# Antibody substitutions against the MPN domain of Sde_3678

The target is the MPN domain of UPF0758 protein Sde_3678 from Saccharophagus degradans.

Target sequence: SLTSTTAVKQFVSAQLRHRQSEVFALILLNTQNQLIKFVELFNGTIDSASVYPREVVKTALSHNAAAVILAHNHPSGIAEPSEPDKAITKRLQQALQLVDIRTLDHLVVGDTEAVSFAERGWI

Starting Fv, with heavy (HC) and light (LC) chains each numbered sequentially: VH: EVQLVESGGGLIQPGGSLRLSCAASGLFFEFQAMSWVRQAPGKGLEWVSVIFGDGNTKYADSVKGRFTISRDNSKNTLYLQMNSLRAEDTAVYYCARITWIEASWGQGTLVTVSS VL: DIQMTQSPSSLSASVGDRVTITCQASQDIYDYLNWYQQKPGKAPKLLIYDASTLQTGVPSRFSGSGSGTDFTFTISSLQPEDIATYYCQQSYSYLLTFGQGTRLEIK

The predicted pose of the binder on its target:
């Protein structure tokens, strides 16, 4: 079970920190906080034009997710979220909310650390 | 919508202690950051403290060292331990979940600090 | 800390009037601003988030605009049930800060 920000950060970092391009992924969860699936959805330069809410919603619904955690890496190694990262997160939150899927966090993975939107009070 | 219910308010003398509780309903409580916000009679809203899902805490300078926020995820309950109470701590205390797009508030519990 | 300066502190208007309340942040908060309505004895109720997005179930006479440091809240046609105190609140930082409030009364 992924029951803490620390556990989620460790899991996501193991999946993404070594990737040489930006990868946008979903952690799909059921109502008991159990991992349904880790899905890499978009690869390459990640911005609001390349992350499609329709695809995120379709993926979450197709796996019957009750909640998602969003994740992506910064190949630069700097985990601080950009303004585009914040903007797409709000769009995805709103889209998922319409279909009753909760966004629990968004993690940005750098070389040595991950930044949690939830720990910033944003989610 | 998450439902929040505070309890534990009352009348206390300066220097005393009081513990507030907030019962939360809904799923995924353990991921949710939870805050205390207070409002002195006839005054505006003042943030007091936040606890994040991982247990990390932050406090307003006015209460740092005197108040302790905590949570029990197994009971979906948020707490505020208030020590060394002062007259200026008199307020209605709300528990709240406030994020970019979400704001849920309890009905509040009154704490009165008076001789 | 991000200070929020709200104006006016009180306001009296007639039913049907257009009401405008302003809020100024001490630094750029982009569009991370909420507006609340609080009636006596009740908890604050979220009306607008993200500076201009109406919360579900909020009447369309309420609106918000602005970005950066200057924000405006408008009631297009005041109704008797809108008597309340209104607060702006920045959501850019977890150190939540609120405007001092605007008390709205009907003439």
């Amino acid at each position: 079970s992924l029951t803490s920000t620390t556990a989620v950060k460790q899991f996501v970092s193991a999946q993404l920190r070594h990737r040489q391009s930006e990868v946008f992924a979903l952690i799909l969860l059921n109502t008991q906080n159990q991992l349904i699936k880790f899905v890499e959805l978009f690869n390459g330069t990640i911005d609001s034009a390349s992350v499609y809410p329709r695809e995120v919603v379709k993926t979450a619904l197709s796996h019957n997710a009750a909640a998602v955690i969003l994740a992506h890496n910064h190949p630069s190694g700097i985990a601080e979220p950009s303004e585009p990262d914040k903007a797409i997160t709000k769009r995805l939150q709103q889209a998922l909310q319409l279909v009753d899927i909760r966004t629990l966090d968004h993690l940005v993975v750098g070389d040595t650390e991950a930044v949690s939107f939830a720990e910033r009070g944003w989610i | 919508e998450v439902q929040l219910v505070e309890s534990g308010g009352g009348l206390i003398q300066p220097g005393g202690s009081l513990r507030l509780s907030c019962a939360a309903s809904g799923l995924f409580f353990e991921f949710q950051a939870m805050s205390w916000v207070r409002q002195a009679p006839g005054k505006g809203l003042e943030w007091v403290s936040v606890i994040f899902g991982d247990g990390n805490t932050k406090y307003a300078d006015s209460v740092k060292g005197r108040f302790t926020i905590s949570r029990d995820n197994s009971k979906n309950t948020l707490y505020l331990q208030m020590n060394s109470l002062r007259a200026e701590d008199t307020a209605v205390y709300y528990c709240a979940r406030i994020t970019w797009i979400e704001a849920s508030w309890g009905q509040g519990t009154l704490v009165t600090v008076s001789s | 800390d991000i200070q929020m300066t709200q104006s006016p502190s009180s306001l009296s208007a007639s039913v049907g009037d257009r009401v405008t309340i302003t809020c100024q942040a001490s630094q750029d908060i982009y569009d991370y601003l909420n507006w609340y309505q609080q009636k006596p004895g009740k908890a604050p109720k979220l009306l607008i988030y993200d500076a201009s997005t109406l919360q579900t179930g909020v009447p369309s006479r309420f609106s918000g605009s602005g970005s950066g440091t200057d924000f405006t809240f408008t009631i297009s046609s005041l109704q008797p049930e809108d008597i309340a105190t209104y607060y702006c609140q920045q959501s850019y930082s977890y150190l939540l800060t609120f405007g001092q409030g605007t008390r709205l009364e009907i003439k």

All structures here are computed, so every effect on binding is a prediction rather than a measurement.

## Trial 1: HC F28→R + HC D54→F

HC F28 lies against target N30, T31, N33, A66, A67, R102 and L104, while HC D54 sits near the like charge of target E119. What happens if the ring becomes arginine and the acid becomes phenylalanine?

Prediction: The modelled interface deteriorates sharply, and the starting design remains the running best. No reliable binding pose emerges. Arginine may suit a partly nonpolar patch beside target R102 poorly, but the two substitutions cannot be judged separately.

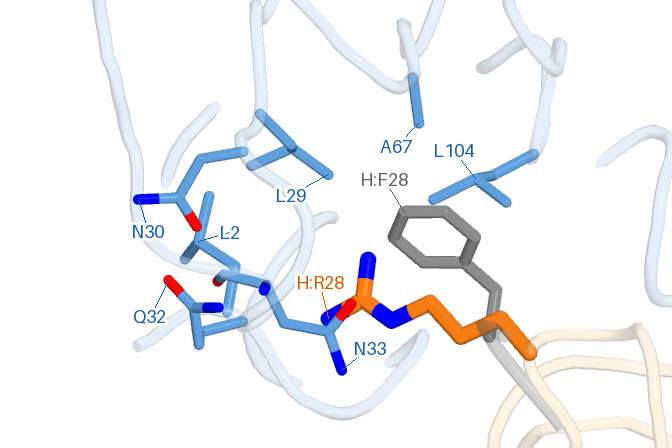
HC F28→R, overlaid on the earlier pose near target N33, A67 and L104, with the old side chain gray, the new one orange and target residues blue. Each close-up shows one of several predicted models, with close polar atoms joined by dashes; the description keeps to bonds found in a majority of the models.

## Trial 2: LC Y32→W

LC Y32, in CDR-L1, rests against target K90. Would a larger ring serve better?

Prediction: The substitution is strongly deleterious and is dropped. Tryptophan reaches target K86 as well as K90, but distant contacts rearrange: HC L27 loses target T31, and HC F31 trades target N33 for I69. The bulk may disturb how the antibody sits.

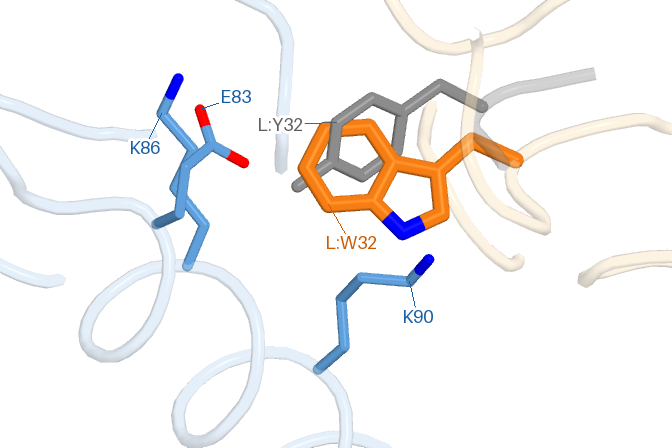
LC Y32→W beside target E83, K86 and K90.

## Trial 3: LC Y32→D

What if the same tyrosine against target K90 becomes a small acid?

Prediction: The modelled interface improves, making this the running best. LC D32 forms a salt bridge with target K90, while LC D31 loses its own, and LC Y94 gains contact with target R120. A short, negative side chain probably complements the lysine better than either ring.

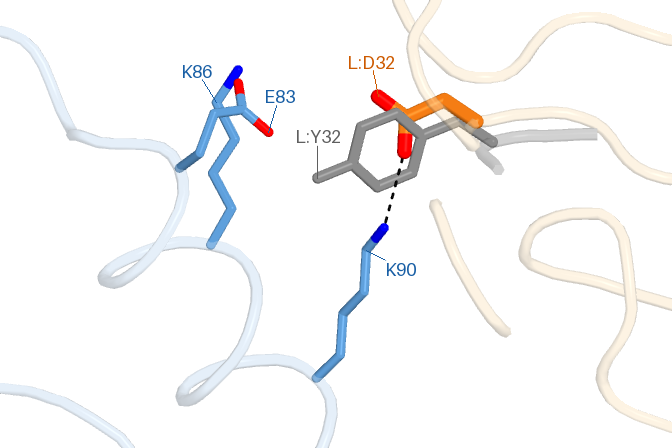
LC Y32→D with target E83, K86 and K90.

## Trial 4: LC Y30→F

LC Y30 touches target E83. Does its hydroxyl matter?

Prediction: Removing it is neutral, and the running best keeps tyrosine. Phenylalanine also touches target E83, suggesting that the ring supplies the contact.

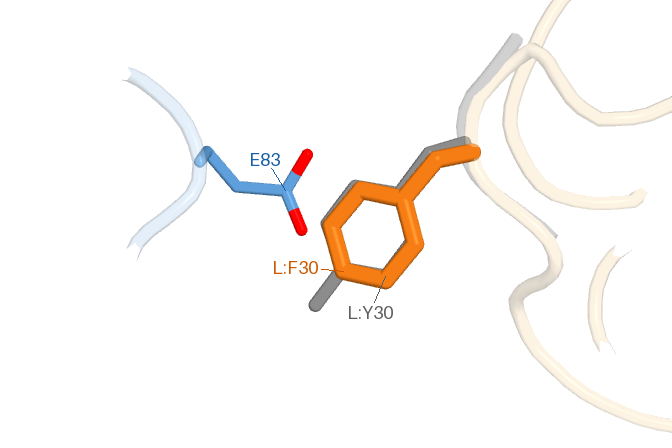
LC Y30→F next to target E83.

## Trial 5: HC F52→Y + LC D32→Y

HC F52, in CDR-H2, leans on target E119, and LC D32 pairs with target K90. How does tyrosine fare at both positions?

Prediction: The pair is very harmful and is set aside. The pose shifts, with HC Y52 meeting target R120 and LC Y32 only grazing target E83 and K90. CDR-H1 gains target S4 and T5 but loses T31 and A66. Losing the salt bridge plausibly contributes, though the added HC hydroxyl may too.

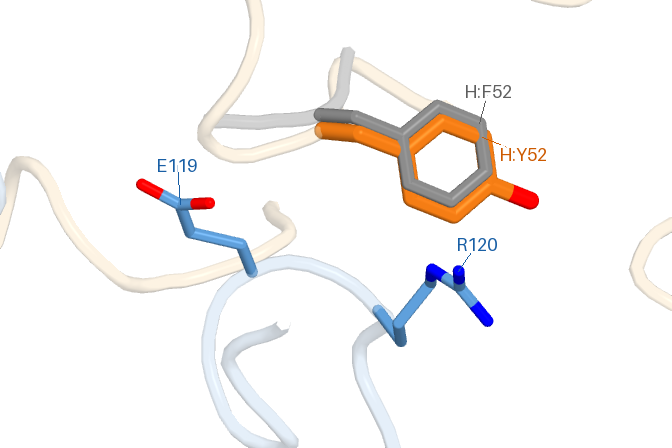
HC F52→Y near target E119 and R120, with the old binder overlaid on the new pose.

## Trial 6: HC N56→S

HC N56, also in CDR-H2, has no persistent contact with the target. Does shortening it change anything?

Prediction: The modelled interface is essentially unchanged, and asparagine stays. Serine makes no lasting contact either, so the position seems to lie outside the binding surface.

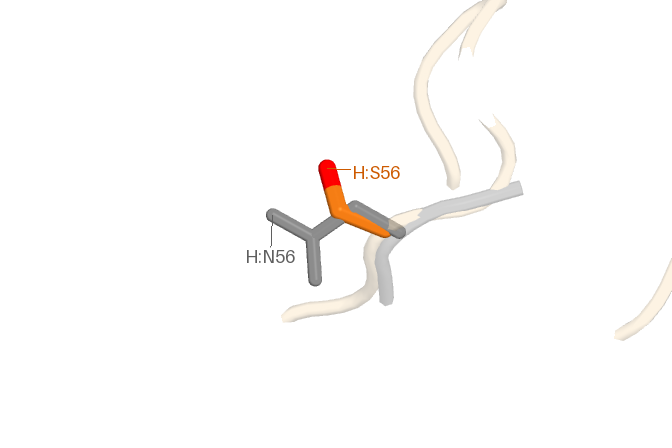
HC N56→S, with no target residue near enough to draw.

## Trial 7: HC E30→I

HC E30, in CDR-H1, hydrogen-bonds to target N33. Can a nonpolar side chain stand in for it?

Prediction: Isoleucine is harmless, though it does not displace the running best. It gives up the hydrogen bond and touches target T3. Either the bond is worth little or the new contact compensates.

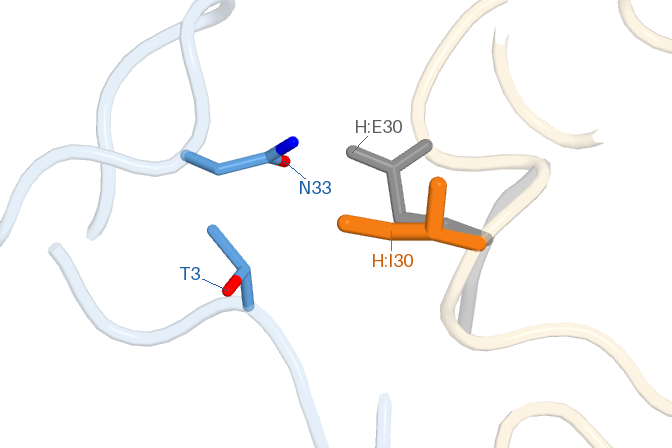
HC E30→I with target T3 and N33.

## Trial 8: HC E30→L

And if leucine, an isomer of isoleucine, replaces that glutamate bonded to target N33?

Prediction: This substitution is harmful, so glutamate remains. Leucine lies against target N33, and LC Y94 loses target R120. Isoleucine also lacked the hydrogen bond, so that loss alone is an unlikely cause. Branching may matter, but the contacts do not settle it.

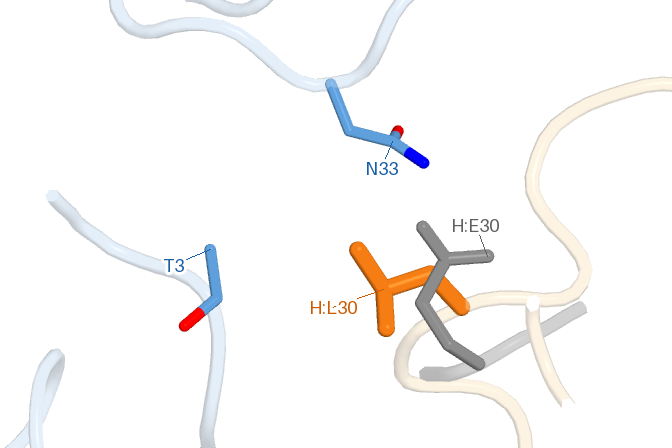
HC E30→L with target T3 and N33.

## Trial 9: HC F28→Y

The HC F28 ring spans a patch running from target N30 and T31 to A67 and L104. Is there room for a hydroxyl?

Prediction: The modelled interface deteriorates, and phenylalanine is retained. Tyrosine keeps most of the packing and hydrogen-bonds to the backbone of target N30 and T31, while LC Y94 loses target R120. The new bonds may not repay the cost of stripping water from the hydroxyl and accommodating it.

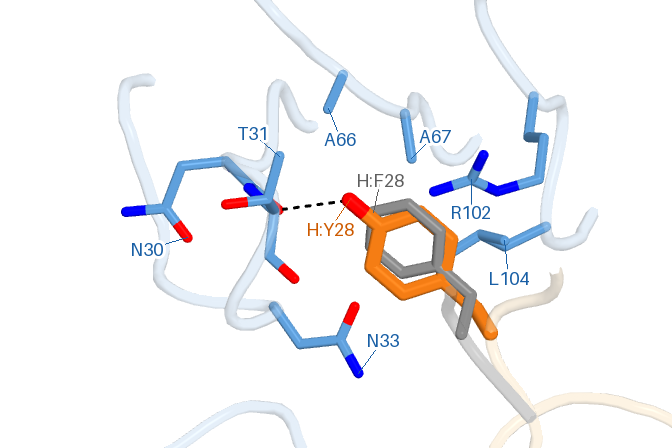
HC F28→Y among target N30, T31, N33, A66, A67, R102 and L104.

## Trial 10: HC W100→R

HC W100, in CDR-H3, nestles among target K86, T89, K90, F117 and W122, and its backbone hydrogen-bonds to that of W122. Can arginine fill this space?

Prediction: The substitution is severely deleterious and is discarded. The antibody no longer has a dependable modelled pose. The likely trouble is a positive charge placed beside two target lysines, together with the loss of a broad aromatic surface.

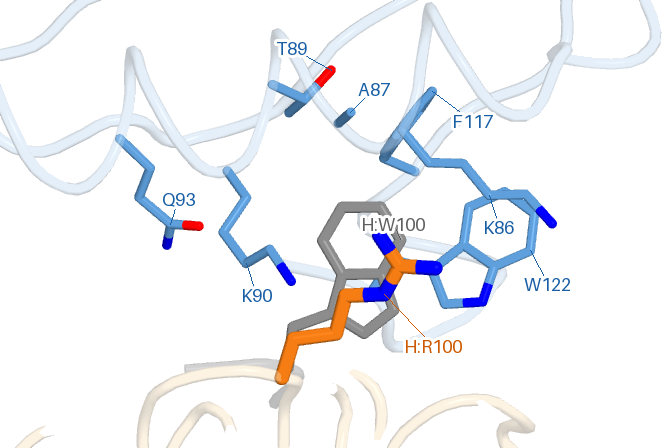
HC W100→R with target K86, T89, K90, F117 and W122.

## Trial 11: HC W100→M + LC Y94→Q

HC W100 occupies that site between the target's lysines and aromatic rings, and LC Y94 touches target R120. What follows when both become flexible, uncharged side chains?

Prediction: Together they are harmful, and neither is kept. Methionine preserves the tryptophan's partners and backbone bond, and glutamine still meets target R120. However, CDR-H1 loses target T31 and A66 while gaining S4 and T5. Slimmer side chains may hold the antibody less precisely, though either substitution could be responsible.

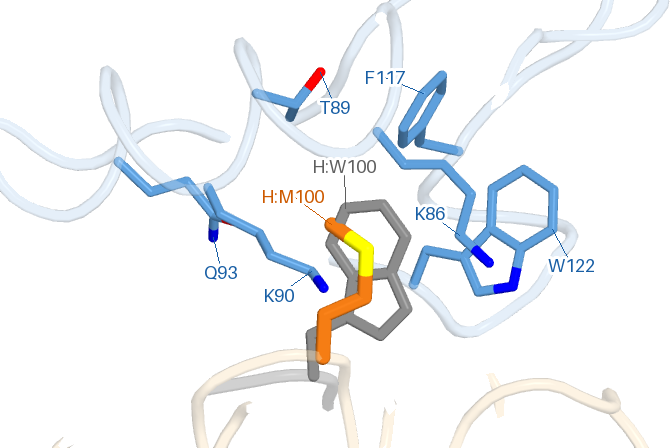
HC W100→M with target K86, T89, K90, F117 and W122.

## Trial 12: HC F28→M

HC F28 covers the broad patch around target N33, A67 and L104. Is any sizeable nonpolar side chain enough there?

Prediction: Methionine is deleterious, leaving the running best as it was. It reaches only target N33, A67 and L104, and neighbouring HC L27 loses target T31. Taken with the tyrosine result, this suggests a preference for a flat ring with no polar tip.

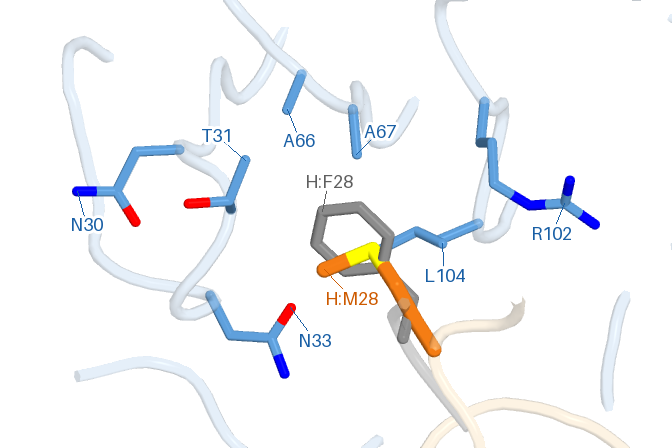
HC F28→M among target T31, N33, A66, A67, R102 and L104.

## Trial 13: LC D50→L + LC S93→N

LC D50, in CDR-L2, forms a salt bridge with target K90, and LC S93, in CDR-L3, just brushes target R120. What comes of making the first nonpolar and the second slightly larger?

Prediction: The pair is beneficial and becomes the running best. LC L50 lies against target K90, LC D31 regains its salt bridge to that lysine, and LC N93 lightly touches target R120 and W122. Two acids may be enough for one lysine, leaving leucine to cover its hydrocarbon stem. Neither substitution is tested alone, so the credit cannot be divided.

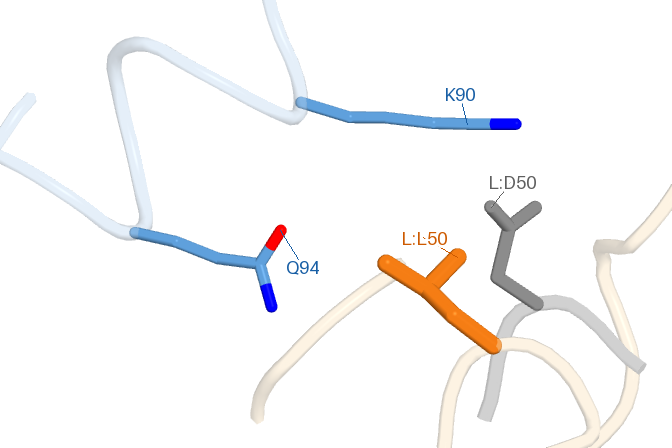
LC D50→L beside target K90 and Q94.

## Trial 14: LC D32→Y

LC D32 still pairs with target K90, now alongside LC D31 and L50. Can the original tyrosine return in these surroundings?

Prediction: The modelled interface deteriorates greatly, so aspartate stays. Tyrosine touches target K90 without a salt bridge, and HC T99 loses target W122. This single substitution supports the inference that a small acid suits the position better than a ring.

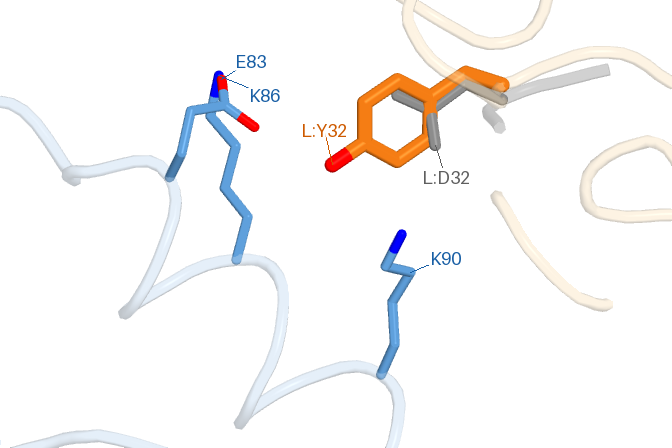
LC D32→Y with target E83, K86 and K90.

## The overall best design

The design from trial 13 carries LC Y32→D + LC D50→L + LC S93→N, with the HC unchanged. Its modelled interface is confident and is predicted to be far better than the starting one.

Final sequences: VH: EVQLVESGGGLIQPGGSLRLSCAASGLFFEFQAMSWVRQAPGKGLEWVSVIFGDGNTKYADSVKGRFTISRDNSKNTLYLQMNSLRAEDTAVYYCARITWIEASWGQGTLVTVSS VL: DIQMTQSPSSLSASVGDRVTITCQASQDIYDDLNWYQQKPGKAPKLLIYLASTLQTGVPSRFSGSGSGTDFTFTISSLQPEDIATYYCQQSYNYLLTFGQGTRLEIK

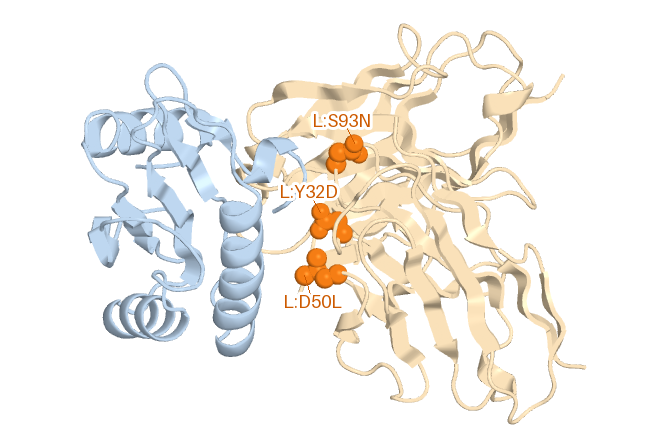
The final complex, with the target pale blue, the binder pale orange and the side chains that differ from the start as orange spheres.

## What does this target want from a binder?

The predictions favor two aromatic anchors. One is phenylalanine at HC 28, over target A66, A67 and L104, where both tyrosine and methionine fall short. The other is tryptophan at HC 100, against target F117 and W122 and the neighbouring lysines.

Around target K90, they favor a small acid at LC 32, supported by aspartate at LC 31. Leucine at LC 50 is favored too, at least in combination with asparagine at LC 93. There appears to be more freedom at HC 56, at LC 30, which accepts phenylalanine, and at HC 30, which accepts isoleucine but not leucine.

The predictions argue against bulky rings at LC 32 and arginine at HC 100. They also caution against trading a well-fitted side chain for extra contacts or hydrogen bonds, which can accompany a poorer modelled interface.